# Side chains at the interface of a nanobody and a DNA methylase

The starting design was a 114-residue nanobody modelled against a DNA methylase from Microbacteriaceae, possibly a single domain of that enzyme. All structures and outcomes described here are model predictions, and none is an experimental result.

Target sequence: MASVTHASDLGIDLVEGKPQQLYRWFLASLLFGRPIQQEIAVKTYHALIDHGLTSPKHFAEHSHEGLRAILDEGGYGRFDHQMTDAMHEAMATIDREYGSVSHLVSSAADRAEVQRRLEALTGVGPKVVEIFLRDVPAELLP

Starting nanobody: QVQLQESGGGLVQAGGSLRLSCAASGSISSSNPMGWYRQAPGKQREFVAISYATFIDYAGSVKGRFTISRDNAKNTVYLQMNSLEPEDTAVYYCNVYRGGRDYWGQGTQVTVSA

Co-folded model of the target and the binder:
């Protein structure tokens, strides 16, 4: 029985630092960092990927109501409006300022800067950052 | 487009065990969440267990007594139910989440007698 969710539990392989894999783990970390049941977080993560939200840039292609409906499919219910707003804003910031989660990490001067960049994103607090960085290989951190 | 067939339900005395099986037809992979839910008469359907890739989770009421497992080659999920209690009496439903939708089996009755 797994008590702590890791990237590999979701089929995410971070070893080579591929941009798509780092994005997937960041997306999962957003969901697992929220006060929701883990079964809901997993279904919501899968729903987002299945609907083509496979990079920060793709969020701009969805209306707020479109994204909210996907969150509702996963069972995210009560907080779907707040999460929708936070996700749109955070992903827009990543896309505009860094291009990718991979670049956000790799272009930072040190680990403290990675943490500051992540925590500056809308809806990203210390818990989300803790979950995300826990599984990022040390080789990929500055 | 996904069809689910549960089996293994039945009547068992308290303290006993049952093993449920659910075979899925169609294209399902380890990246499709599969799991078990249950519904007692007059109650809402409740989560029991989920498997997604190597992720596994349980409802608190069954943790330590129930074990979910999965054979991806056979598109089959199992629920081993040990130390059964009368409160476990319910219809147990297999679930697959795929293509934005939940697919459900017809359910299998589990009845635990005192």
């Amino acid at each position: 029985m797994a008590s702590v969710t890791h990237a590999s539990d979701l089929g995410i392989d971070l070893v080579e630092g591929k941009p798509q894999q780092l994005y997937r783990w960041f997306l999962a970390s957003l969901l697992f960092g929220r006060p929701i049941q883990q079964e809901i977080a997993v279904k919501t993560y899968h729903a987002l990927i299945d609907h083509g939200l496979t990079s920060p840039k793709h969020f701009a292609e969805h209306s707020h109501e479109g994204l909210r409906a996907i969150l509702d499919e996963g069972g995210y219910g009560r907080f779907d409006h707040q999460m929708t707003d936070a996700m749109h804003e955070a992903m827009a910031t990543i896309d505009r300022e860094y291009g990718s989660v991979s670049h956000l990490v790799s272009s930072a001067a040190d680990r403290a800067e990675v943490q500051r960049r992540l925590e500056a994103l809308t809806g990203v607090g210390p818990k989300v950052v803790e979950i995300f960085l826990r599984d990022v290989p040390a080789e990929l951190l500055p | 487009q996904v069809q689910l067939q549960e089996s293994g339900g039945g009547l068992v005395q308290a303290g006993g065990s049952l093993r449920l099986s659910c075979a899925a037809s169609g294209s399902i992979s380890s990246s499709n969440p599969m799991g078990w839910y249950r519904q007692a008469p007059g109650k809402q359907r409740e989560f029991v267990a989920i498997s997604y890739a190597t992720f596994i989770d349980y409802a608190g009421s069954v943790k330590g007594r129930f074990t979910i497992s999965r054979d991806n080659a056979k598109n089959t999920v199992y629920l081993q139910m040990n130390s059964l209690e009368p409160e476990d009496t319910a219809v147990y439903y297999c679930n697959v989440y795929r293509g934005g939708r939940d697919y459900w089996g017809q359910g299998t009755q589990v009845t635990v007698s005192a």

Residues are numbered sequentially along each chain, not by an antibody scheme.

The nanobody sat on a mostly helical surface. In CDR2, Tyr52 lay against the target's Leu10, Val42 and Tyr45, while Phe55 met its Thr5, Asp9, Phe32, Gln38 and Val42. The backbones of nanobody residues 54 and 55 hydrogen-bonded to that of target Asp9. CDR1 and the CDR3 residue Tyr97 reached target His46, and the nanobody's Tyr37, Asn95 and Asp102 converged on target Lys43.

Each variant was made from the best design so far, the incumbent, and compared with it.

## CDR2 and neighbouring CDR1

The first variant, with aspartate in place of Phe55, underperformed the starting design in silico by a wide margin. The model could no longer place the nanobody with confidence. A short, charged side chain probably could not replace a ring lying on the target's Phe32 and Val42, and it may have been repelled by target Asp9.

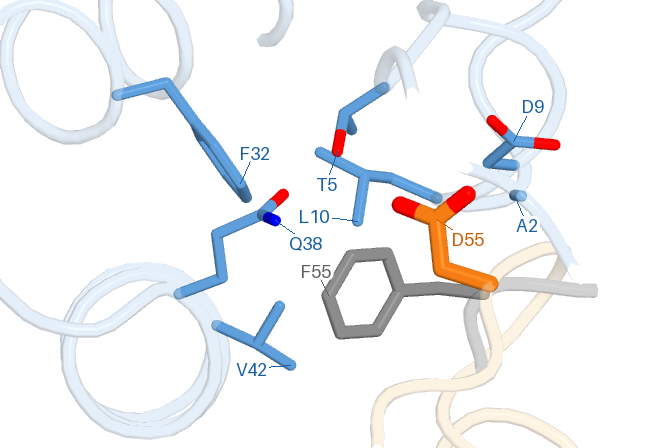
Aspartate in place of Phe55, overlaid on the starting pose near target Asp9, Phe32 and Val42, with the old side chain gray, the new one orange and target residues blue. Throughout, dashed lines are the polar contacts of just the one model drawn; some don't hold up in repeat predictions, and the text doesn't count them.

Serine in place of Pro33, together with glutamate in place of Tyr52, underperformed and gave no reliable pose. Pro33 had rested on target His46, and Tyr52 on the largely nonpolar patch of Leu10, Val42 and Tyr45. Burying a carboxylate there would probably be costly, but the effects of the two substitutions could not be separated.

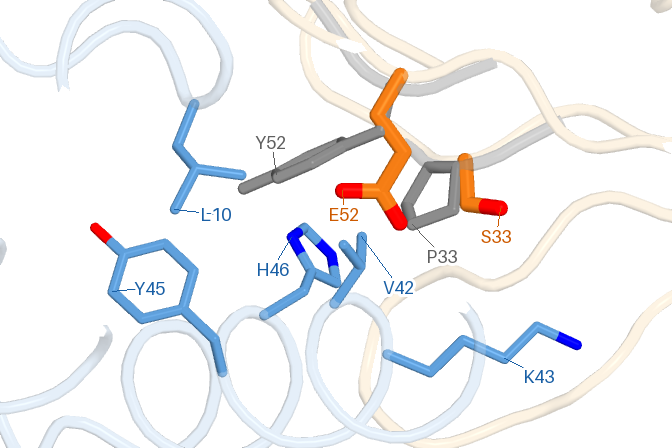
Serine in place of Pro33 and glutamate in place of Tyr52, overlaid on the starting pose near target Leu10, Val42, Tyr45 and His46.

A variant with leucine in place of Tyr52 and tyrosine in place of Phe55 underperformed heavily. Its placement was uncertain, although both substitutions were chemically mild. Leucine lacks the flat face that had covered target Val42 and Tyr45, and tyrosine adds a hydroxyl to a ring already closely surrounded. Either could have been responsible.

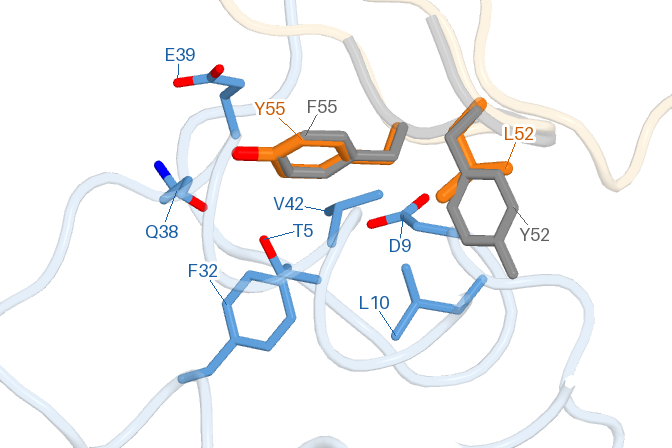
Leucine in place of Tyr52 and tyrosine in place of Phe55, overlaid on the starting pose near target Leu10, Phe32, Gln38 and Val42.

With proline in place of Ser31 and phenylalanine in place of Asp57, the next variant far outperformed the starting design in silico and became the incumbent. Asp57 had only grazed the target's Gln38 and Glu39, whereas Phe57 rested against Gln38. Pro31 gave up serine's backbone hydrogen bond to target His46, but neighbouring Asn32 gained a hydrogen bond to that histidine. The nanobody's Pro33 also reached target Lys43, and its Tyr97 bonded to the backbone of target Glu73. Removing an acid near Glu39 and stiffening CDR1 may both have helped, though neither was tested alone.

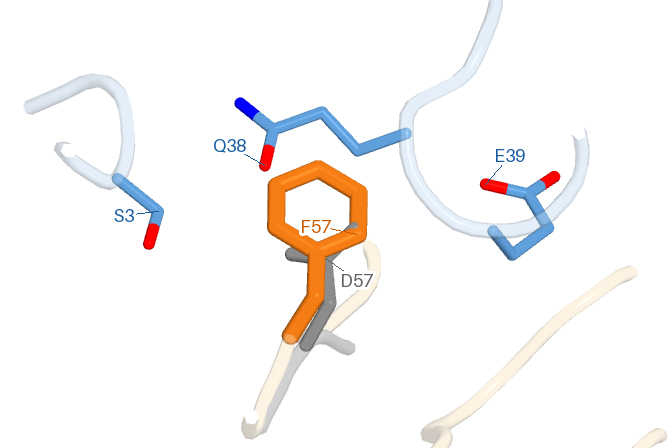
Phenylalanine in place of Asp57, beside target Ser3, Gln38 and Glu39.

Aspartate in place of Tyr52, combined with tyrosine in place of Phe57, badly underperformed the new incumbent. No dependable pose emerged. Tyr52 had by now added a hydrogen bond with target His46 to its packing, and aspartate was probably too short and polar to do the same work. The extra hydroxyl at position 57, near target Gln38, could not be judged separately.

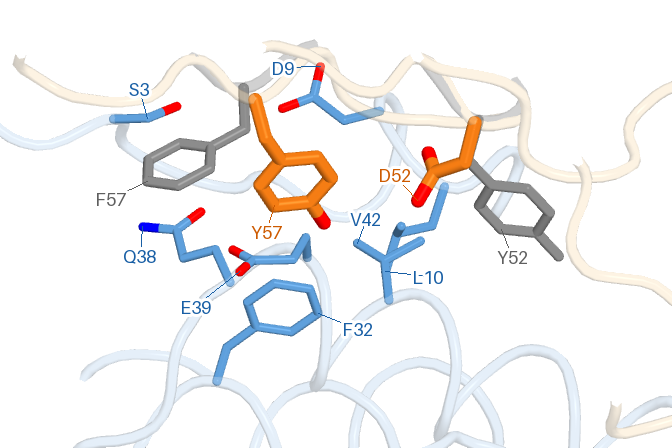
Aspartate in place of Tyr52 and tyrosine in place of Phe57, overlaid on the incumbent's pose near target Leu10, Gln38 and Val42.

Threonine in place of Tyr52, as the sole substitution, underperformed by a large margin and also left the pose unresolved. Threonine is uncharged and keeps a hydroxyl, but it cannot span the target surface from Leu10 to His46. This suggested that the size and shape of the ring mattered, beyond simply avoiding a charge.

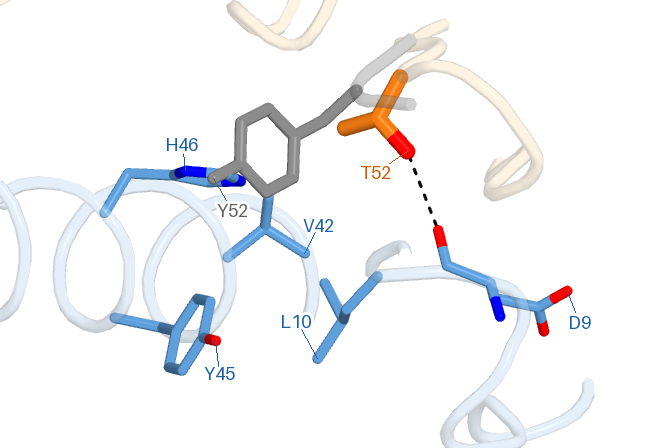
Threonine in place of Tyr52, with target Leu10, Val42, Tyr45 and His46.

## CDR3 and the surface around Lys43

Phenylalanine in place of Tyr97 outperformed the incumbent in silico and was carried forward. The ring still lay against the target's Lys43, His46, Ala47 and Glu73, but lost the contact with Gly74 and the hydrogen bond to the Glu73 backbone. The lost contacts do not explain the gain. Possibly that bond had not repaid the cost of taking the hydroxyl out of water.

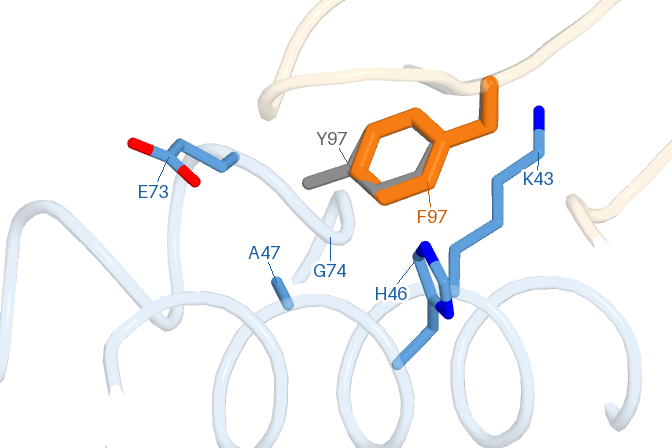
Phenylalanine in place of Tyr97, among target Lys43, His46, Ala47, Glu73 and Gly74.

The variant with glutamine in place of Gly100 underperformed. Glycine had scarcely reached target Glu73, while glutamine leaned on Glu73 and His51 and hydrogen-bonded to the target's Asp50 and His51. The added contacts therefore did not account for the outcome. The loop may have needed glycine's backbone freedom, and hydrogen bonds at an exposed rim often add little.

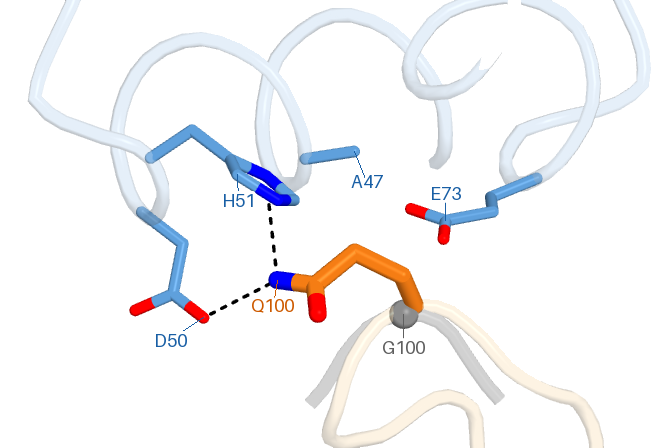
Glutamine in place of Gly100, near target Asp50, His51 and Glu73.

When glycine stood in place of Asn95, the variant underperformed severely, and the model settled on no trustworthy pose. Asn95 had hydrogen-bonded to target Lys43, alongside the nanobody's Tyr37 and Asp102. Removing its side chain probably left that lysine less well satisfied and may have loosened the base of CDR3.

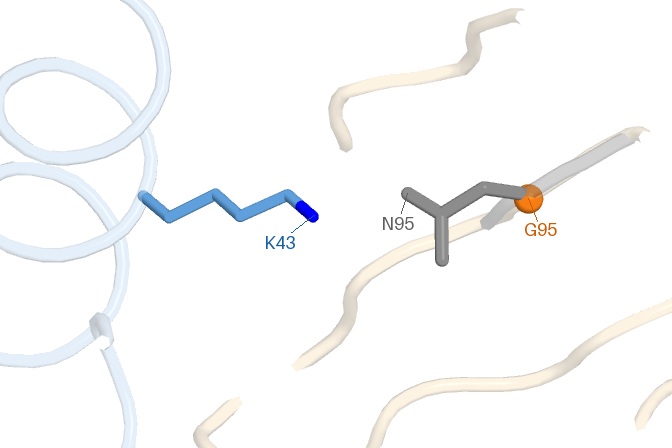
Glycine in place of Asn95, overlaid on the incumbent's pose beside target Lys43.

Valine in place of Ile50 and proline in place of Ala53 together underperformed the incumbent by far, with no secure placement. Ile50 had lain against the target's Glu39 and Lys43, and Ala53 against its Leu10. The shorter valine may have left a gap, or proline may have distorted the CDR2 backbone next to its pairing with target Asp9.

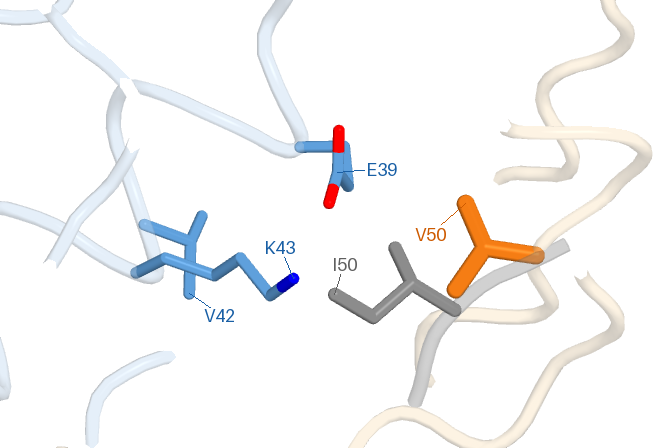
Valine in place of Ile50, with target Glu39, Val42 and Lys43.

A variant carrying tryptophan in place of Phe97 greatly underperformed in silico. Its pose could not be predicted with confidence. The space bounded by the target's Lys43, His46, Ala47 and Glu73 had accepted both single-ring side chains, so the fused rings of tryptophan were probably too bulky.

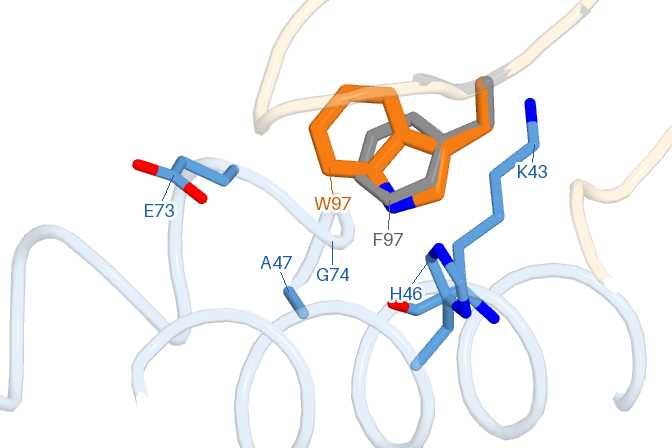
Tryptophan in place of Phe97, overlaid on the incumbent's pose near target Lys43, His46, Ala47 and Glu73.

## CDR2 beside Asp9 and Gln38

Glutamate in place of Phe55 underperformed drastically. As with aspartate, no convincing pose remained, so extra length did not rescue an acid here. Both results suggested that the target's Phe32 and Val42 needed nonpolar cover, and that a negative charge sat poorly beside its Asp9.

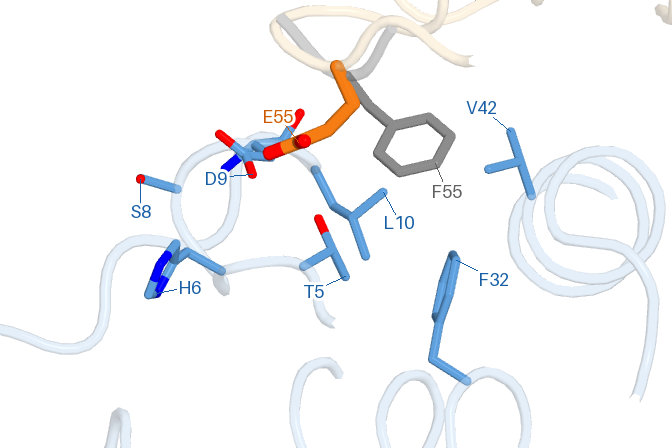
Glutamate in place of Phe55, overlaid on the incumbent's pose near target Asp9, Leu10, Phe32 and Val42.

The variant with valine in place of Ala53 outperformed the incumbent in silico and replaced it. Alanine had touched only target Leu10, whereas valine also pressed against Asp9. Its additional methyl groups probably filled spare room beside the backbone pairing without disturbing it.

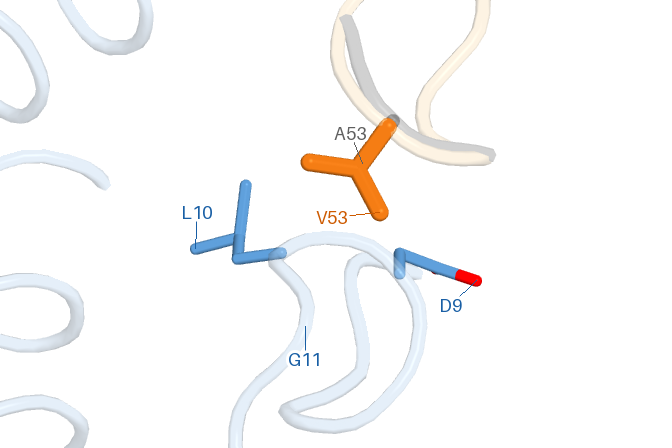
Valine in place of Ala53, beside target Asp9, Leu10 and Gly11.

With leucine in place of Phe57, the design underperformed. Leucine kept the contact with target Gln38 and added one with Glu39, but the nanobody's Phe55 lost its packing against target Leu10 and Gln38. The ring at position 57 may thus have helped hold its neighbour in position.

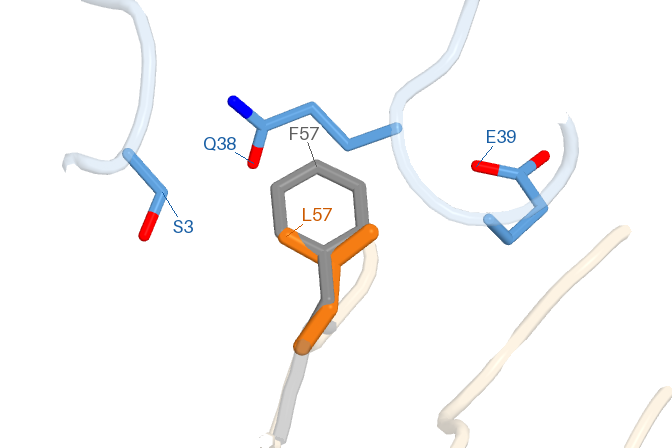
Leucine in place of Phe57, near target Ser3, Gln38 and Glu39.

Tyrosine in place of both Phe55 and Phe97 gave a variant that underperformed the incumbent. Tyr55 kept most of the old contacts but exchanged packing on target Gln38 for a hydrogen bond to it. Tyr97 regained its bond to the target's Glu73 backbone while losing packing on Ala47 and Glu73. Both had traded packing for polar contacts, but only at position 97 had tyrosine been shown on its own to be less favorable.

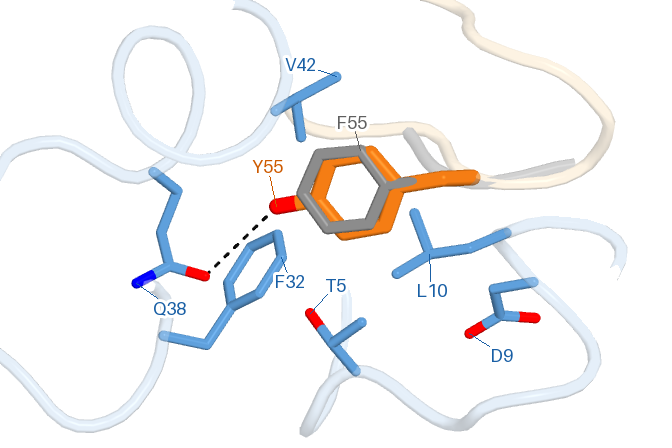
Tyrosine in place of Phe55, among target Asp9, Leu10, Phe32, Gln38 and Val42.

## The resulting interface

The best design overall carried Pro31, Val53, Phe57 and Phe97. It far outperformed the starting design in silico, and its interface was predicted with confidence.

Final nanobody: QVQLQESGGGLVQAGGSLRLSCAASGSISSPNPMGWYRQAPGKQREFVAISYVTFIFYAGSVKGRFTISRDNAKNTVYLQMNSLEPEDTAVYYCNVFRGGRDYWGQGTQVTVSA

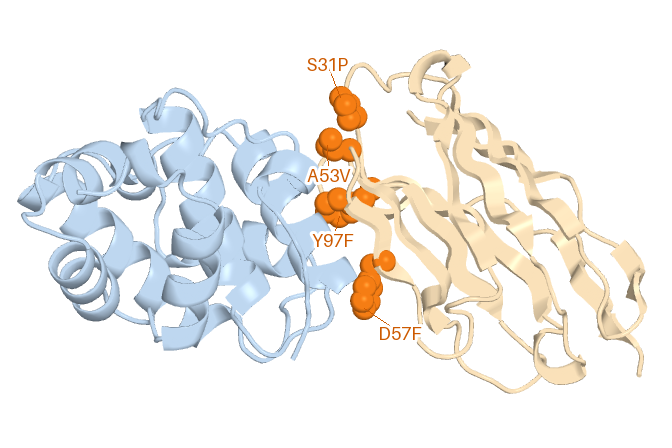
The final complex, with the target pale blue, the nanobody pale orange and the side chains that differ from the start as orange spheres.

## What this target wants from a binder

The predictions favor an aromatic CDR2, with Tyr52 across the target's Leu10, Val42, Tyr45 and His46, Phe55 against its Phe32 and Val42, and Phe57 on its Gln38. They also favor a compact nonpolar valine at position 53, beside the backbone pairing with target Asp9. Pro31 belonged to the best design, although its own contribution was never isolated.

Around target Lys43, the modelled interface favors keeping Asn95, accompanied by Tyr37 and Asp102, with a plain phenyl ring at position 97.

The predictions argue against acids at binder position 55, losing the ring at 52 or 57, tryptophan at 97, glycine at 95 and glutamine at 100. Extra hydrogen bonds were no guarantee of a better predicted design, and well-fitted nonpolar side chains generally did more.